# Side-chain replacements in a minibinder against ribonuclease VapC

The target is the bacterial ribonuclease VapC, with the sequence: MAYRAFFDTNVLAYEFDRSDPRRQTTAERLLDEWRPSGRMVISTQVLQELYVVLTMKLRPQLEEEEAERLIRQYSGLDVIIVDPDLIVEGIRIRRGHRLSFWDALIVAAASKGRCRYLFSEDLSHGMRIEGVEIVNPFR

The starting design is a 67-residue minibinder: PPLTSADANRLSMAVHERYLEVNERAERAARRGSPSAEPLAREAARLRAEFLALFDLIMELFRREQQ

Structure prediction before any mutation:
């Protein structure tokens, strides 16, 4: 059985983060496995957050043209659109699990994407929410 | 001259655009019950696989281009 996995923004961003070579290497290995699999899922929220990280938070920051190319490339994956219905679902999840709203939206998108796993550093490893298992690949 | 991550990205986007066109045709054929649905779906899957392989290549090239 081939499982789908959702990728949180920072997991994608660590591939570009030269200031943290350990996390960079871990992210590279994980993404080299999942990127060609056809089972990698993200959301429009991840694309938005990734753009901000690439252009404003990385050291060195990517130039605008480079960041746009990467966002266009990531847009070709399975991308869950964060529409109003998903936002309302995120509100429900936030209340039920004491998550930040932004994390609840990530979980909602992963669940809508039928993902078995959600790769995230910020959510608690091993937690199961809405049928999705949180996996921290950096632990 | 060696292939750059930007070159691979341009190729990848062309492949993805073609994938979207073929996949839309495959979905329409499937809804109509057309025998063309299967060969169109196979072509879409091939294009998808090409896109994903190019994505992987882009990231490999990008990593080499870092100093």
């Amino acid at each position: 059985m081939a499982y789908r996995a959702f990728f949180d923004t920072n997991v994608l961003a660590y591939e570009f983060d030269r200031s943290d070579p350990r996390r960079q290497t871990t992210a590279e290995r994980l993404l080299d496995e999942w990127r060609p699999s056809g089972r990698m899922v993200i959301s429009t929220q991840v694309l938005q957050e990734l753009y901000v990280v690439l252009t404003m938070k990385l050291r060195p920051q990517l130039e605008e043209e480079e960041a746009e190319r990467l966002i266009r490339q990531y847009s070709g994956l399975d991308v869950i659109i964060v529409d109003p219905d998903l936002i309302v679902e995120g509100i429900r999840i936030r209340r039920g699990h004491r998550l930040s709203f932004w994390d609840a939206l990530i979980v909602a998108a992963a669940s809508k994407g039928r993902c078995r796993y959600l790769f995230s550093e910020d959510l608690s490893h091993g937690m199961r929410i809405e049928g999705v298992e949180i996996v921290n690949p950096f632990r | 001259p060696p292939l750059t991550s930007a070159d691979a990205n341009r190729l990848s986007m062309a492949v993805h655009e073609r994938y979207l066109e073929v996949n839309e045709r495959a979905e329409r054929a499937a809804r109509r019950g057309s025998p063309s649905a299967e060969p169109l779906a196979r072509e879409a899957a091939r294009l998808r696989a090409e896109f994903l392989a190019l994505f992987d290549l882009i990231m490999e090239l990008f990593r080499r281009e870092q100093q």

The site on VapC is largely helical. One side presents R69, R72 and Q73, leading on to Y74, G76, L77 and the strand residue D78. Nearby, R35 and P36 adjoin an acidic group of E15, E28 and D32, while F16, L62 and L70 offer nonpolar surface. The binder's first helix lies along the target from R69 to G76, and its second reaches across the wider site.

Nothing here is measured; all structures and outcomes are computed predictions. Each step makes a replacement in the working design, the best found up to that point, and is judged against it.

## M13F

The M13F variant is predicted to perform far worse against the target than the starting design, and is set aside. In the binder's first helix, M13 rests against target R72 and Q73, whereas the variant cannot be placed reliably. Both side chains are nonpolar, so the likely difficulty is shape: a broad, rigid ring may not fit where a flexible chain does.

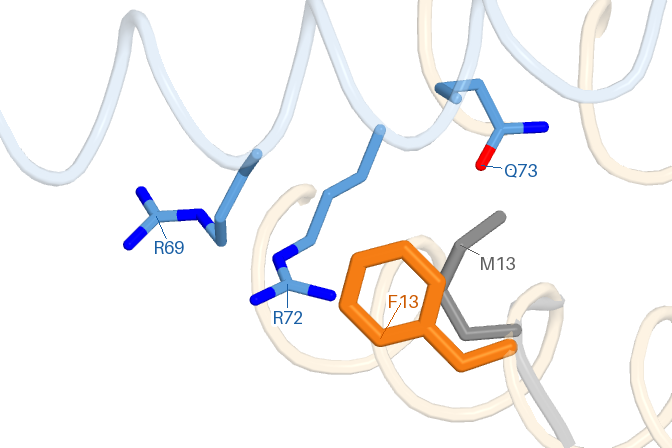
M13F laid onto the earlier design's pose, with the old side chain in gray, the new one in orange, and target R69, R72 and Q73 in blue. These views use one predicted model apiece and draw its polar contacts as dashes; some don't hold up in repeat predictions, and the text doesn't count them.

## H16Q

Following H16Q, the target is expected to be bound far less well, and histidine stays. H16, also in the binder's first helix, covers target G76; with glutamine, no dependable complex emerges. Glycine leaves the target backbone exposed, and a flat imidazole ring plausibly covers it better than a mobile amide.

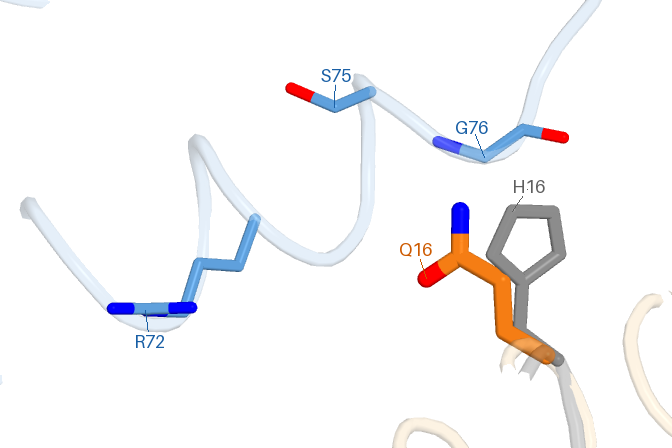
H16Q superimposed on the earlier pose, beside target R72, S75 and G76.

## F55L

For F55L, comparison with the working design gives a far worse prediction, and the replacement is dropped. F55 projects from the binder's second helix among target R35, Q73, Y74 and L77. The leucine variant has no well-defined placement. Leucine remains hydrophobic but is smaller and lacks an aromatic face, which suggests that hydrophobicity alone is insufficient here.

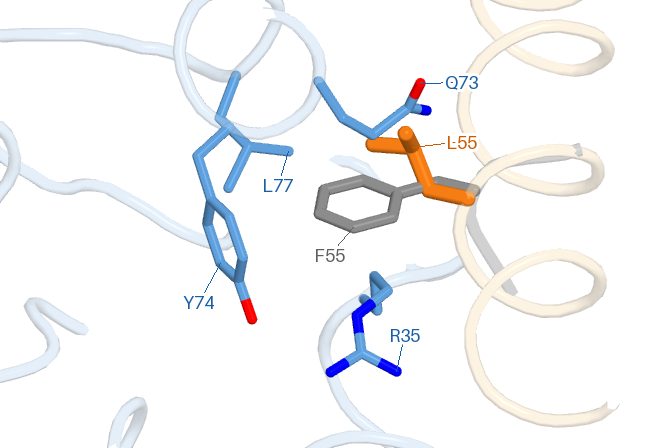
F55L laid onto the earlier pose, among target R35, Q73, Y74 and L77.

## R48Y

Where R48Y is made, predicted affinity climbs, and the variant becomes the working design. In the binder's second helix, R48 forms a salt bridge with target D78 and a hydrogen bond to the backbone of G76. Tyrosine gives up the salt bridge but keeps the hydrogen bond. Elsewhere, binder H16 gains a hydrogen bond to the same glycine's backbone, and binder Q66 gains one to target E66.

The charge pair thus appears dispensable. A stiffer side chain may reach the target backbone at a lower cost in flexibility, although the new bonds elsewhere could also contribute.

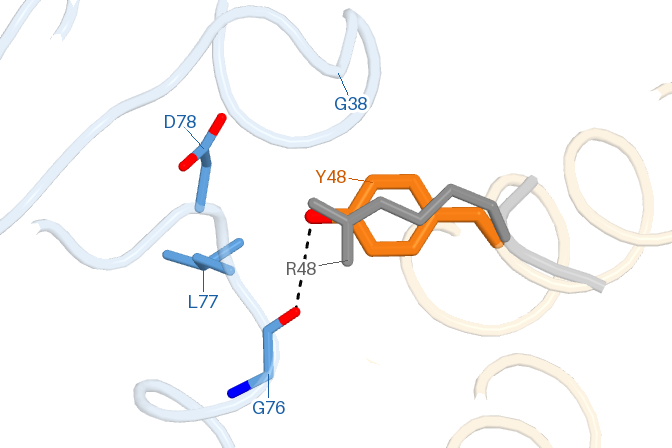
R48Y with target G38, G76, L77 and D78.

## F62K

Against the target, the F62K variant is predicted to fare far worse than the working design, and is not kept. Late in the binder's second helix, F62 lies against target F16, L62, E66 and L70. With lysine, the binding arrangement becomes uncertain. Although target E66 offers an opposite charge, the patch is mostly nonpolar and probably favors a ring over an ammonium group that must shed water.

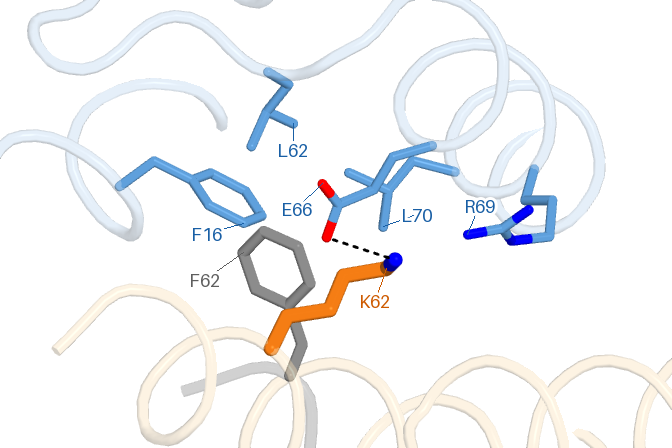
F62K with target F16, L62, E66, R69 and L70.

## F51M

After F51M, the target is expected to be bound far more weakly, so phenylalanine remains. F51, in the binder's second helix, meets target Q73 and G76, but the methionine variant yields no trustworthy model of the complex. A ring may cover the shallow surface around the glycine in a way that a narrow chain cannot.

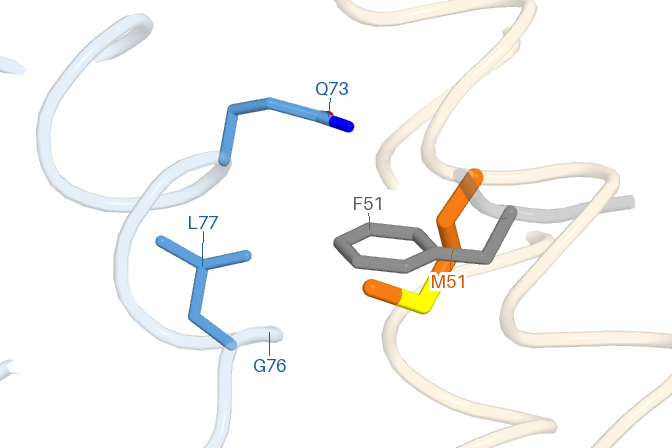
F51M with target Q73, G76 and L77.

## F55I

Set beside the working design, F55I is computed to be far worse and is discarded. Binder F55 still contacts target R35, Q73, Y74 and L77, while the isoleucine variant cannot be positioned with confidence. As with leucine, a smaller aliphatic group seems unable to span these residues.

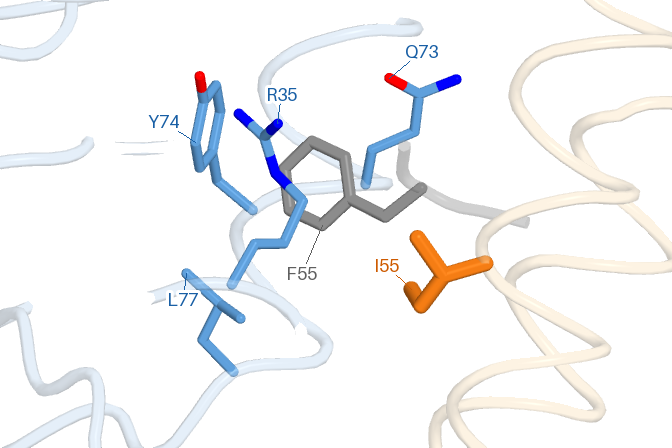
F55I with target R35, Q73, Y74 and L77.

## D56Q

With D56Q, modelled affinity rises, and the replacement joins R48Y in the working design. D56, in the binder's second helix, forms a salt bridge with target R35 but sits close to the like charge of target D32. Neutral glutamine hydrogen-bonds to both and rests against D32. Relief of charge repulsion is a reasonable explanation for the gain.

Other contacts shift as well. Binder M59 now meets target R35, and binder R63 regains a salt bridge to target D32 seen in the starting design. Binder N9 exchanges its hydrogen bond to target Q73 for simple contact, and the bond between binder Q66 and target E66 is lost.

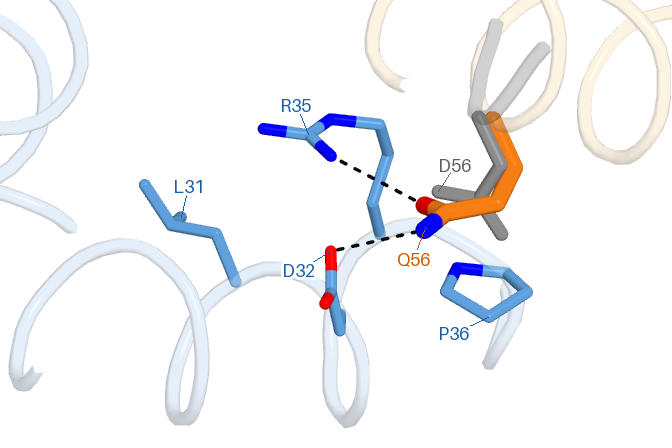
D56Q with target L31, D32, R35 and P36.

## F55D

The F55D variant is predicted to perform far worse than the working design, and is rejected. No reliable arrangement replaces the binder ring's contacts with target R35, Q73, Y74 and L77. Aspartate could in principle pair with R35, but it removes most of the nonpolar surface and would probably bury a charge beside Y74 and L77.

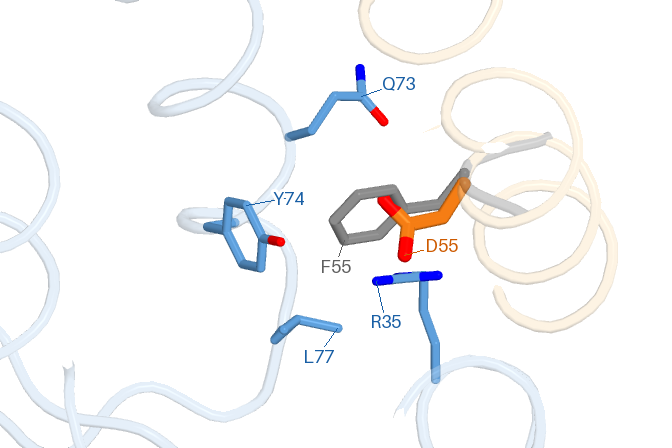
F55D superimposed on the earlier pose, among target R35, Q73, Y74 and L77.

## N9Q

Following N9Q, the target is expected to be bound about as well as by the working design, which keeps asparagine. In the binder's first helix, either amide touches target R69 and hydrogen-bonds to its backbone. Glutamine loses the contact with target Q73, while binder E65 no longer lies near the like charge of target E66. Preserving the backbone bond may be why the extra length is tolerated.

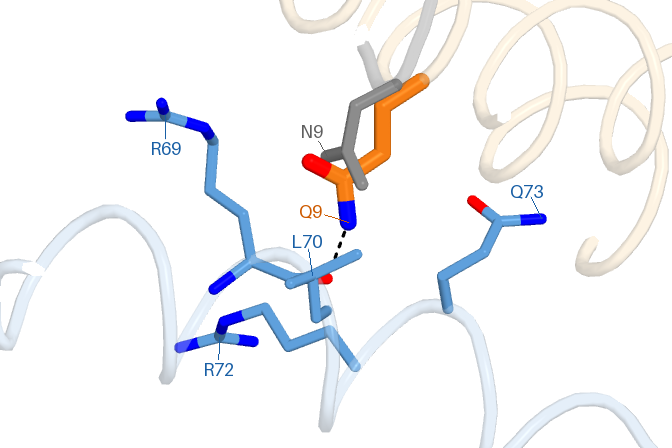
N9Q with target R69, L70, R72 and Q73.

## A6R

For A6R, the computed comparison is roughly even, and the replacement is not adopted. A6, early in the binder's first helix, touches target R69. Arginine keeps that contact but brings positive charges together, while binder N9 recovers its hydrogen bond to target Q73 in place of simple contact. These effects may cancel, or water may screen the repulsion at this edge of the interface.

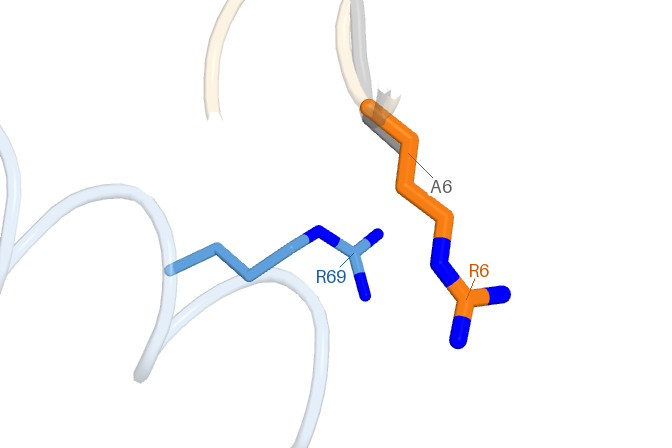
A6R beside target R69.

## Q56A

Where Q56A is made, predicted affinity is essentially preserved, and the working design retains glutamine. Binder Q56 hydrogen-bonds to target D32 and R35, whereas alanine only grazes R35. Since losing these bonds costs so little, the earlier benefit of D56Q probably comes mainly from removing the negative charge.

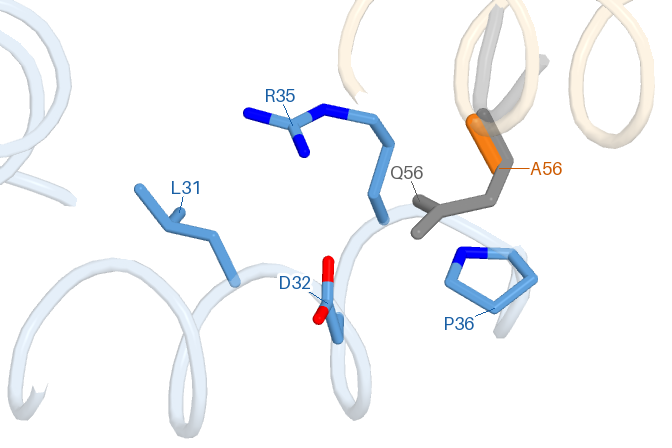
Q56A with target L31, D32, R35 and P36.

## M13I

Against the target, the M13I variant is predicted to perform on par with the working design, and methionine stays. Isoleucine keeps the contact with target R72 but not with Q73, which also loses its contact with binder N9. Read alongside M13F, this suggests that the position accepts aliphatic groups of moderate size but accommodates a phenyl ring poorly.

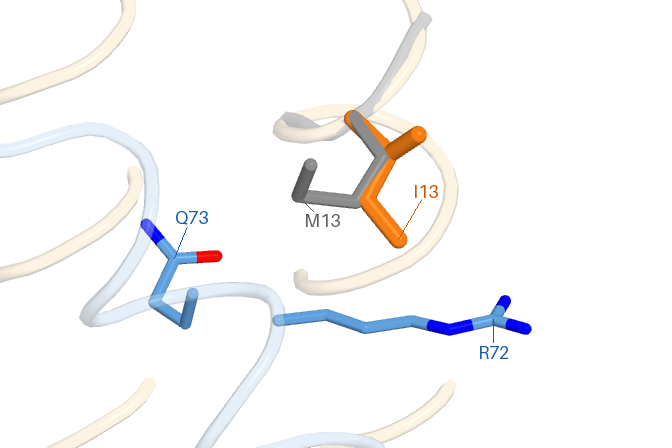
M13I with target R72 and Q73.

## F55H

After F55H, far weaker binding is expected, and the working design is unchanged. Phenylalanine sits among target R35, Q73, Y74 and L77, but the histidine variant finds no convincing placement. Imidazole is aromatic, yet smaller and more polar, so a flat ring alone does not appear to be enough.

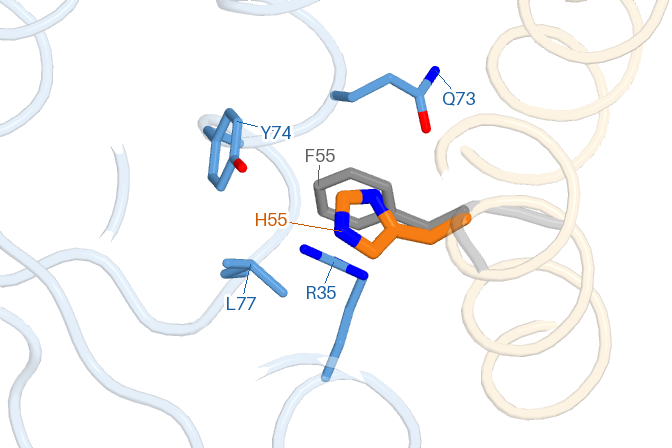
F55H laid onto the earlier pose, among target R35, Q73, Y74 and L77.

## F55R

Relative to the working design, F55R gives a far worse prediction and is not carried forward. The binder loses the ring that meets target R35, Q73, Y74 and L77, and its position is left unresolved. Arginine has ample length, but would presumably bring a positive charge near R35 while matching the nonpolar surface poorly.

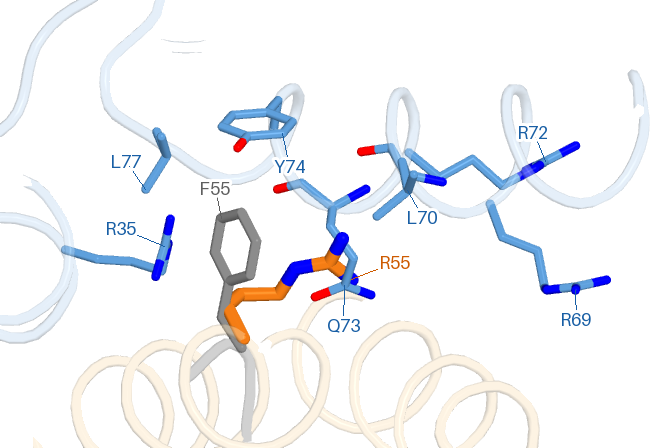
F55R superimposed on the earlier pose, with target R35, R69, L70, R72, Q73, Y74 and L77.

## L52S

With L52S, predicted affinity climbs, and the replacement enters the working design. Leucine and serine both contact target P36 from the binder's second helix, so the local contact does not explain the gain. Nearby, binder Y48 now reaches target G38 and binder Q56 reaches P36. Binder N9 again trades simple contact for a hydrogen bond to target Q73, and binder E65 is no longer close to target E66. The smaller side chain may let its neighbors settle nearer the target.

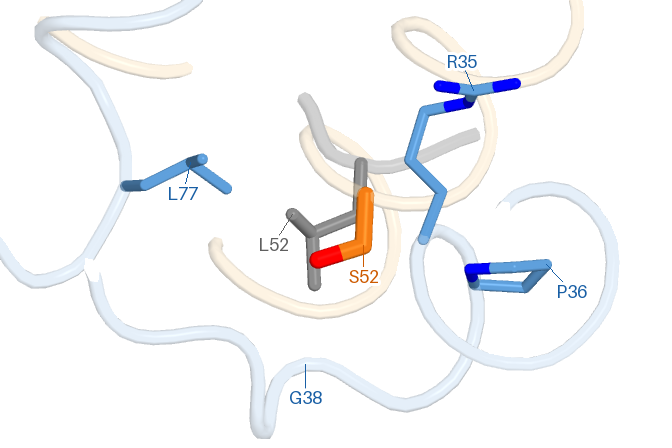
L52S with target R35, P36, G38 and L77.

## The design with R48Y, L52S and D56Q

The best design overall carries these three replacements and is predicted to bind far better than the starting design, with a confidently modelled interface.

Its sequence is: PPLTSADANRLSMAVHERYLEVNERAERAARRGSPSAEPLAREAARLYAEFSALFQLIMELFRREQQ

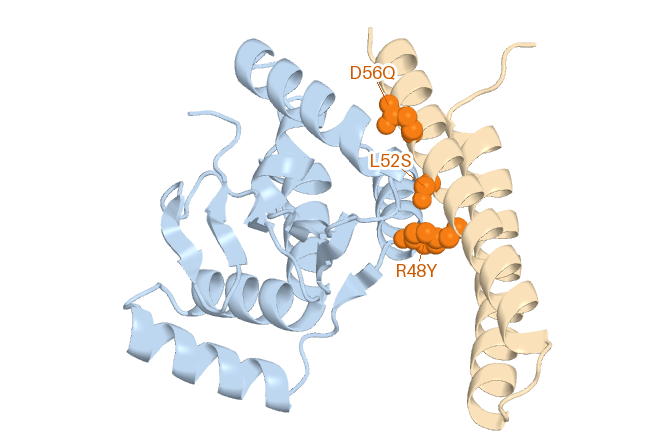
The whole final complex, with the target in pale blue, the binder in pale orange, and the side chains changed by R48Y, L52S and D56Q as orange spheres.

## What the predictions favor against VapC

The predictions favor an interface carried by aromatic side chains. Binder F55 lies among target R35, Q73, Y74 and L77, where leucine, isoleucine, aspartate, histidine and arginine all fare far worse. Binder F62 suits the nonpolar patch of target F16, L62 and L70, and binder F51 and H16 cover target G76, although each of these positions is tested with only one alternative. Tyrosine is preferred to arginine at binder position 48, where in the final model it touches target G38 and hydrogen-bonds to the backbone of D78.

Around these rings, the predictions favor a small side chain, serine, at binder position 52 opposite target P36, and an uncharged one, glutamine or alanine, at position 56 beside target D32. The binder's first helix allows some latitude, accepting arginine at 6, glutamine at 9 or isoleucine at 13 without clear gain. The choices to avoid, on these predictions, are phenylalanine at binder position 13, loss of the rings at 16, 51, 55 or 62, a charge at 55 or 62, and an acidic side chain next to target D32, even when it offers a salt bridge to target R35.